The target is a phosphoesterase from the bacterium Oceanidesulfovibrio. Its binding site is a patch of helices, strands and loops where nonpolar side chains lie among polar and charged ones.

Target sequence: MLLAVLSDTHLDHPDARFSAIYDRYLAPADILLHCGDIVSPSMLHHLMMHPDLKAVGGNMDYWGVREMLTDTVSFEAEGFVVGAVHGWGSGHGLAEKVAAAFGQEYDLVCFGHTHVYQHSEIDGIHVVNPGSVTQPRKGPPSIAYVYLEKDEPIRVEVIPLDSM

The starting design is a three-helix minibinder of 69 residues: QSSRMSSEELRKKFLIYYKRLVRLNPNISVKDALDFMKSIGKKLGVSEEDLYEWLEEVLRKYEEFKAAQ

The two are predicted to dock like this:
Amino acid sequence: MLLAVLSDTHLDHPDARFSAIYDRYLAPADILLHCGDIVSPSMLHHLMMHPDLKAVGGNMDYWGVREMLTDTVSFEAEGFVVGAVHGWGSGHGLAEKVAAAFGQEYDLVCFGHTHVYQHSEIDGIHVVNPGSVTQPRKGPPSIAYVYLEKDEPIRVEVIPLDSM
Amino acid sequence: QSSRMSSEELRKKFLIYYKRLVRLNPNISVKDALDFMKSIGKKLGVSEEDLYEWLEEVLRKYEEFKAAQ
Repeated sequence: MLLAVLSDTHLDHPDARFSAIYDRYLAPADILLHCGDIVSPSMLHHLMMHPDLKAVGGNMDYWGVREMLTDTVSFEAEGFVVGAVHGWGSGHGLAEKVAAAFGQEYDLVCFGHTHVYQHSEIDGIHVVNPGSVTQPRKGPPSIAYVYLEKDEPIRVEVIPLDSM
Repeated sequence: QSSRMSSEELRKKFLIYYKRLVRLNPNISVKDALDFMKSIGKKLGVSEEDLYEWLEEVLRKYEEFKAAQ
């Protein structure tokens, strides 16, 4: 099972670049997870073309998007417990704060907010930030692929994207 | 020709958006759900007559969903 994770798209509409990213990397995934800051209704409509979209609200999401989303999501896939939140504050130590907020019943937690790709293992929890599709603060724009197979270790792969 | 979905095909697509919306946020208010579905209908080019009827259907589905919780 393939989970595609993205965050911090910060787009007023799905432009040609995002549409190409969606078709190549996001549409083929079994589950699509967006960790917030989408930000527009037209972007949410585009993401909702995916049959299994999960998404959380971010601090920059427009009013017409924010009401459609929850602050957190939680789900099971291949026997793994997965959570997501956008994140908050300055970003310092945020992966640890996210892990603590969800707790050890979670196998994987995903977040955004910092615009920096990160994969850490904290107290037995995989903690993943996919980075930003449009506005990375370090390195190239990115998404994350997470491979979930029952009774196998979780694998996480960064997918660097072409700049604009 | 390729933009000529039947009314029934368009209705099915419209209602798929409703199902996905409730999955995204099971606690969504009726006002926000109907406002969102109105925006979807406009994006899909649904006639005002069909949109009125299909929003009534969304309201019935919403009431059934909330009654089951």

The site includes the target's His45, Met48, Met49 and Met68, all in helices, along with Leu53 and Lys54 in a strand. The binder meets it with its first two helices and the loop between them. Each variant is made from the best design so far, the incumbent, and compared with it. All structures and outcomes here come from computation, with nothing measured in the lab.

The first variant puts leucine in place of Phe36 and phenylalanine in place of Ile40, both in binder helix 2. Phe36 lies against the target's His45, Met48 and Met68, and Ile40 against His45. Predicted binding is greatly reduced. No reliable bound arrangement emerges, so one can only guess that moving the aromatic ring a turn along the helix spoils the fit.

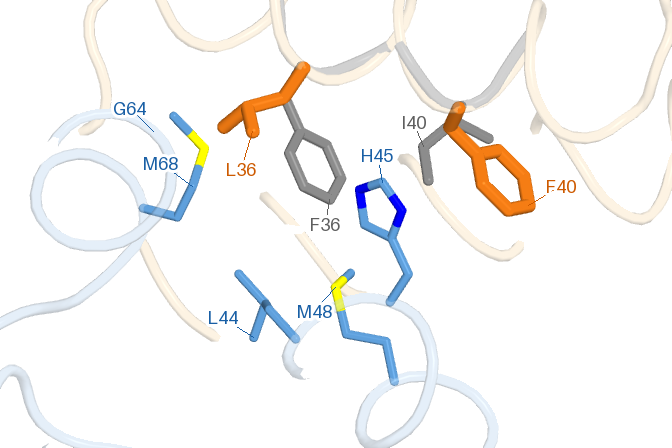
Leucine in place of Phe36 and phenylalanine in place of Ile40, overlaid on the earlier pose, with old side chains gray, new ones orange and target residues, including His45, Met48 and Met68, blue. Dashes in these pictures mark polar contacts in a single prediction; the description keeps to bonds found in a majority of the models.

In helix 1, methionine goes in place of Tyr17 and lysine in place of Arg23. The tyrosine rests on target Met48, while the arginine only grazes target Pro51. This variant is predicted to bind more tightly and becomes the incumbent. Met17 keeps the Met48 contact, and Lys23 forms a salt bridge with target Asp52, though it also nears the like charge of target Lys54. The flexible nonpolar side chain, the charge pair or both could be responsible.

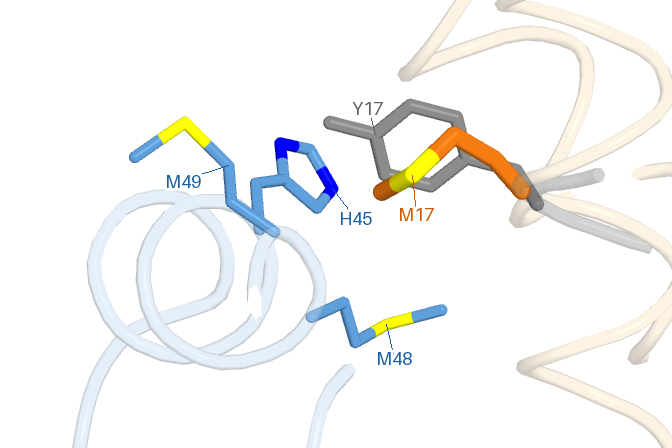
Methionine in place of Tyr17, beside target His45, Met48 and Met49.

Next come glutamate in place of Leu21, tyrosine in place of Phe36 and arginine in place of Lys43. Leu21, in helix 1, touches target Met68. In helix 2, Phe36 touches the target's Leu44, His45, Met48 and Met68, and Lys43 leans on His45. The modelled interaction gets much weaker, and the binder's placement becomes uncertain. A charge and a hydroxyl are probably costly to bury against methionines, although the three effects cannot be separated.

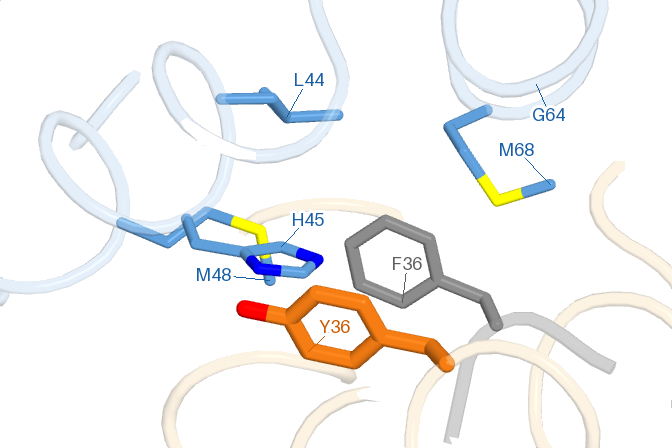
Tyrosine in place of Phe36, overlaid on the earlier pose near target Leu44, His45, Met48 and Met68.

Another variant changes a lysine in each helix, with histidine in place of Lys13, glutamate in place of Lys43 and alanine in place of Lys61. Only Lys43 has a lasting target contact, with His45. Predicted affinity is higher, and all three substitutions are kept. Binder His13 hydrogen-bonds to target His45 and touches Met49, Glu43 meets target Ser42, and Phe36 and Ile40 reach target Pro41. Ala61 stays clear of the target, so the other two substitutions are the likelier contributors.

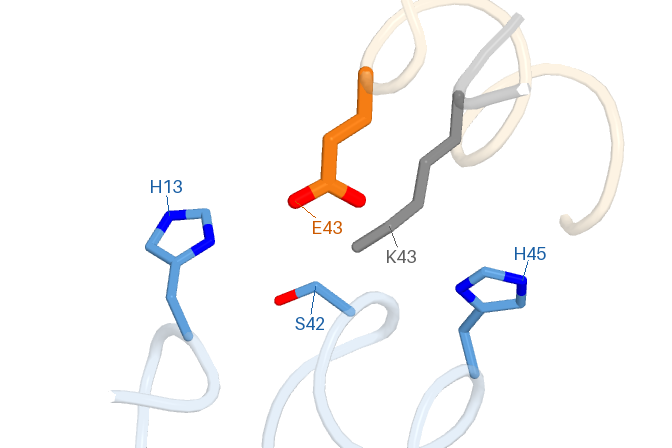
Glutamate in place of Lys43, with the target's His13, Ser42 and His45.

Tryptophan in place of Leu24 is then paired with serine in place of Ile40. Leu24, at the end of helix 1, nestles against the target's Leu53, Lys54 and Leu69, while Ile40 touches its Pro41 and His45. The result is a far poorer predicted binder, with no dependable model of the complex. Tryptophan may be too bulky for the leucine's niche, and serine may give up useful nonpolar contact.

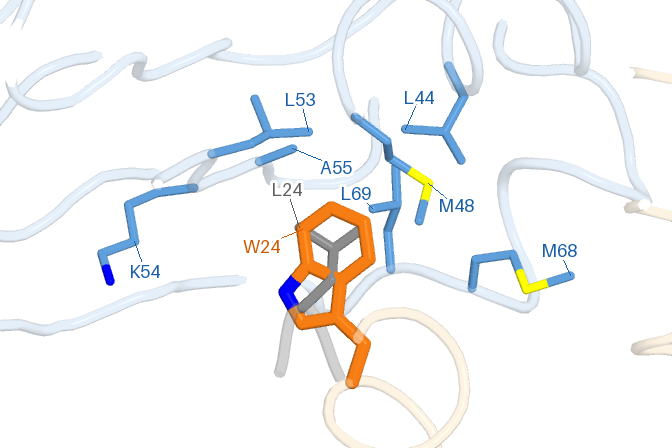
Tryptophan in place of Leu24, among target Met48, Leu53, Lys54 and Leu69.

A single substitution puts serine in place of Met17, which now lies across target His45 and Met48. Predicted binding is reduced. Serine hardly reaches either residue, and contacts shift elsewhere, with binder Phe36 losing His45. Position 17 seems to need a side chain long enough to span the gap.

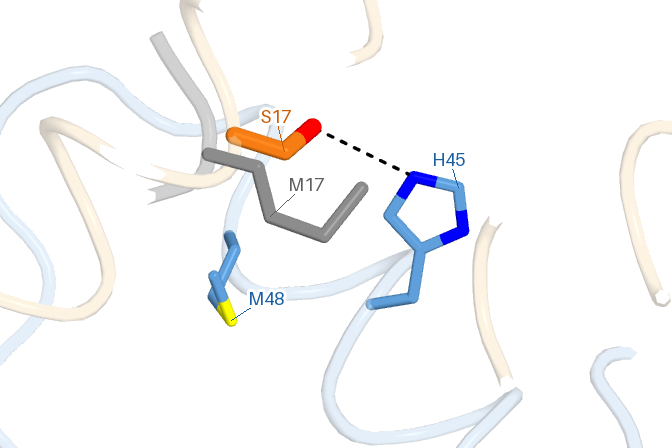
Serine in place of Met17, next to target His45 and Met48.

Glutamate in place of Asp35 lengthens a helix 2 side chain that has no regular contact with the target. The modelled interaction gets stronger, making this the incumbent. Glu35 does not engage the target either. Elsewhere, binder Glu43 gains a hydrogen bond to target His45, binder Leu44 settles against the same ring, and Arg20 regains packing with target Met48, while some other contacts lapse. The benefit is presumably indirect, perhaps a small adjustment of helix 2.

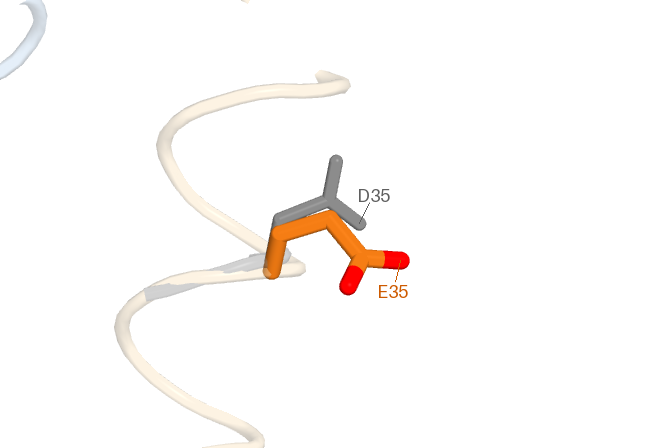
Glutamate in place of Asp35, with no target residue near enough to draw.

The next variant has isoleucine in place of the binder's Leu44, the helix 2 residue now touching target His45. It is predicted to bind more weakly. Ile44 only brushes the histidine, and binder Asn25 loses contact with target Met68. Branching closer to the backbone may leave isoleucine less able to reach the ring.

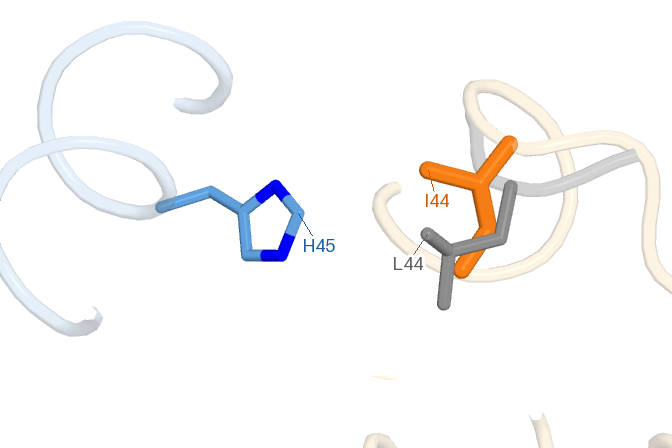
Isoleucine in place of binder Leu44, near target His45.

Serine in place of Asp32, leucine in place of Ile40 and lysine in place of Glu63 arrive together. Asp32, in helix 2, touches target Met68 and the similarly charged Glu67. Ile40 touches His45, and Glu63, in helix 3, is off the interface. Predicted affinity is lower. Leu40 keeps the His45 contact, but Ser32 makes little contact, and binder Glu35 now sits near Glu67, so the repulsion may simply have moved.

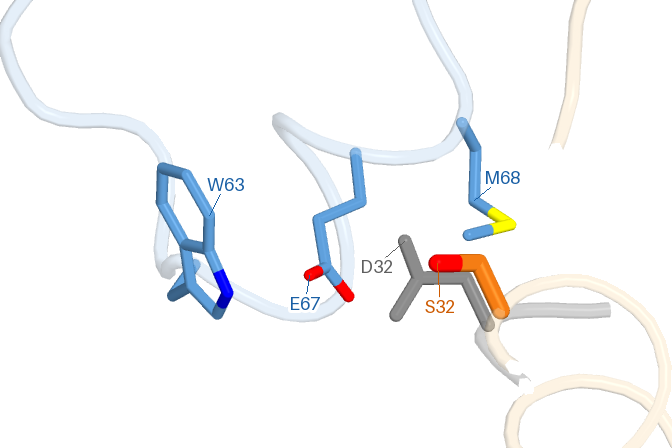
Serine in place of Asp32, with target Trp63, Glu67 and Met68.

Another combination puts phenylalanine in place of Ser2 in the binder's N-terminal loop, with leucine in place of Val30 and isoleucine in place of Leu44 in helix 2. Of the old residues, only Leu44 consistently touches the target, at His45. Predicted binding is improved, and all three are carried forward. Phe2 lies against target His45 and Met49, both good partners for an aromatic ring. It is the likeliest source of the gain, since Leu30 makes no lasting contact and Ile44, again just skimming His45, is unfavorable alone.

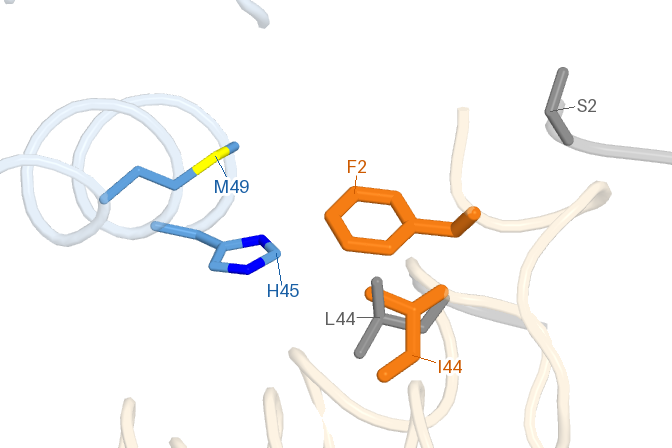
Phenylalanine in place of Ser2 and isoleucine in place of Leu44 near target His45 and Met49, with the earlier binder overlaid on the new pose.

Valine in place of Ile28 comes with aspartate in place of Tyr52. Ile28 touches target Met68 from the loop after helix 1, whereas Tyr52, in helix 3, has no target partner. This is a poorer predicted binder. Val28 still reaches Met68, but binder Glu43 leaves target Ser42 and His45 for a hydrogen bond with the target's His13. That trade may be unfavorable, or losing the tyrosine may unsettle the binder's fold.

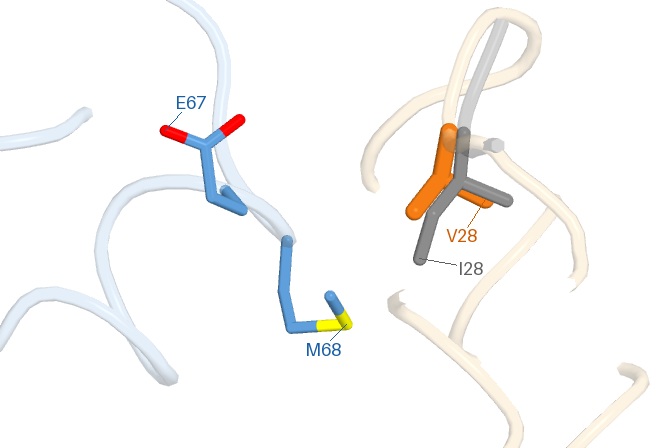
Valine in place of Ile28, beside target Glu67 and Met68.

Serine in place of Asp32 and leucine in place of Ile40 now appear as a pair. In the incumbent, these positions touch target Glu67 and His45, respectively. Predicted binding is essentially unchanged, so the incumbent stays. Ser32 hydrogen-bonds to Glu67 and Leu40 holds His45, while binder Phe2 slips off target Met49. This casts suspicion on Lys63 in the earlier triple substitution, though the incumbent has also changed since then.

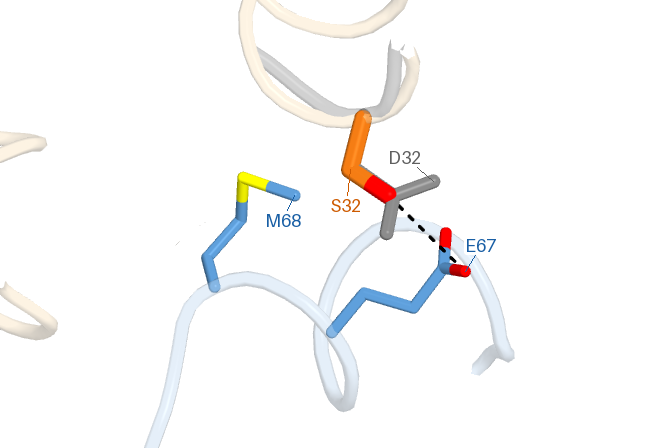
Serine in place of Asp32, facing target Glu67 and Met68.

A further variant has asparagine in place of Phe2, alanine in place of Leu24 and leucine in place of Ile40. Phe2 covers target His45 and Met49, Leu24 touches target Met48, Leu53 and Lys54, and Ile40 touches His45. Predicted affinity is much lower, and the binder cannot be placed with confidence. Stripping nonpolar bulk from two separate parts of the interface is a plausible cause.

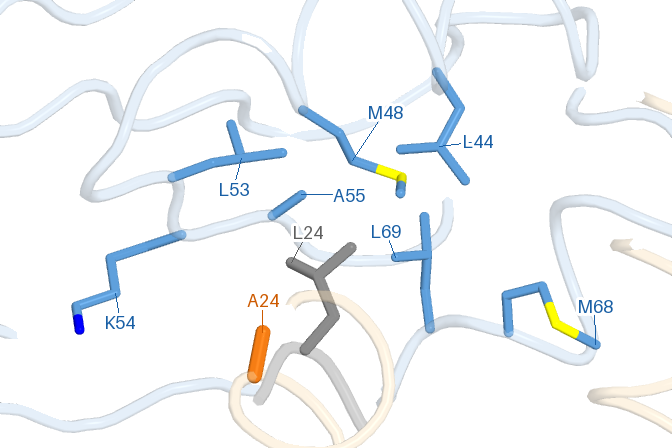
Alanine in place of Leu24, among target Met48, Leu53, Lys54 and Leu69.

Leucine in place of Val22, in helix 1, is combined with valine in place of Ile28 and, in helix 3, arginine in place of Glu53. Only Ile28 contacts the target, at Met68. The modelled interaction gets far weaker. Val28 retains that contact, the other two remain off the interface, and binder Glu43 loses its packing against His45. The contacts do not explain so large a drop, which may arise within the binder's own fold.

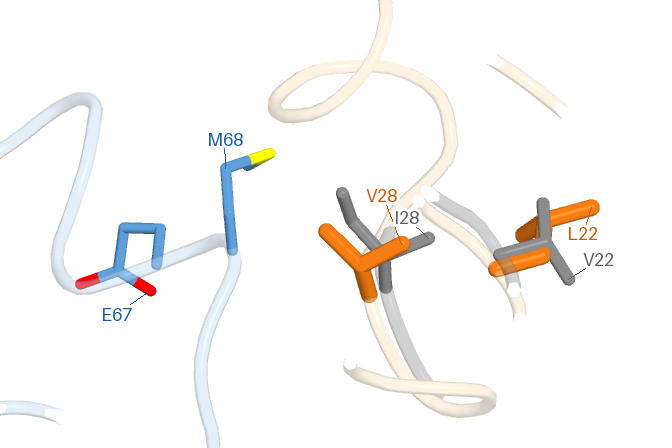
Valine in place of Ile28 and leucine in place of Val22, with target Glu67 and Met68.

Lysine in place of Ser29, in the connecting loop, and glutamate in place of Leu59, in helix 3, accompany leucine in place of Ile40. Among these, just Ile40 has a target partner, His45. Predicted affinity is about the same, and none is kept. Leu40 preserves the contact, and the new charges make none, which may be why they are tolerated.

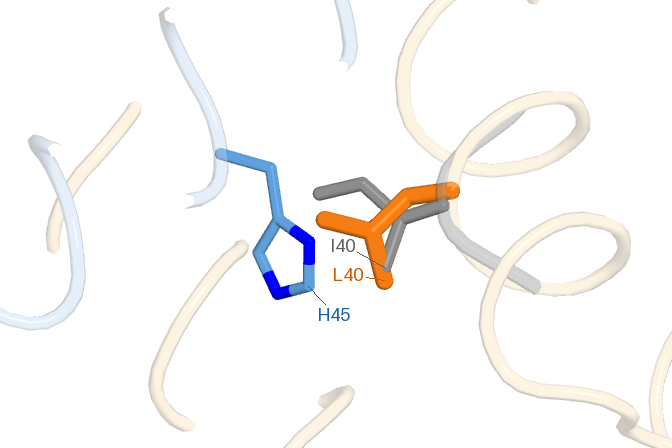
Leucine in place of Ile40, beside target His45.

Leucine in place of Ile40 is also tried alone, at the same contact with target His45. Predicted binding is effectively unchanged, and isoleucine stays. Leucine rests on the histidine too, although binder Phe2 loses target Met49. The two isomers appear interchangeable here.

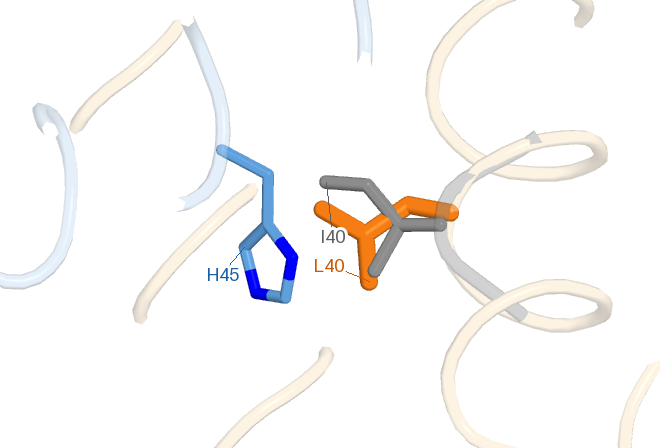
Leucine in place of Ile40 as a lone substitution, with target His45.

The best design overall is the variant that introduces Phe2, and it is predicted to bind far more tightly than the start, with a confidently modelled interface. It differs from the start in carrying Phe2, His13, Met17, Lys23, Leu30, Glu35, Glu43, Ile44 and Ala61.

Final sequence: QFSRMSSEELRKHFLIMYKRLVKLNPNISLKDALEFMKSIGKEIGVSEEDLYEWLEEVLRAYEEFKAAQ

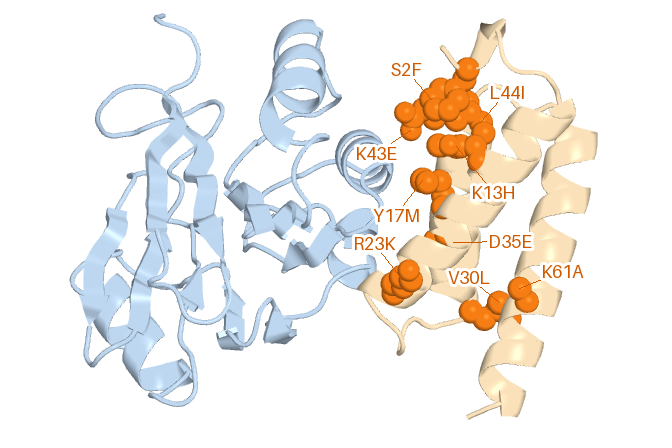
The final complex, with the target pale blue, the binder pale orange and the side chains that differ from the start as orange spheres.

The predictions favor a binder that covers the target's Met48 and Met68 with nonpolar side chains: a long, flexible methionine at 17, leucines at 21 and 24, isoleucine at 28 and phenylalanine at 36. Alongside these, binder Arg20 and Asn25, never varied, hydrogen-bond to the target's backbone. The predictions also favor surrounding target His45, with an aromatic ring at binder position 2, hydrogen-bonding partners at 13 and 43, and isoleucine or leucine at 40. Glutamate is preferred to aspartate at 35, despite having no steady contact.

On the evidence of single substitutions, the things to avoid are a short polar residue at 17 and isoleucine at 44, even though the final design carries the latter. Combined substitutions argue, less directly, against charge at 21, a much larger or smaller residue at 24, valine at 28, and leucine or tyrosine at 36.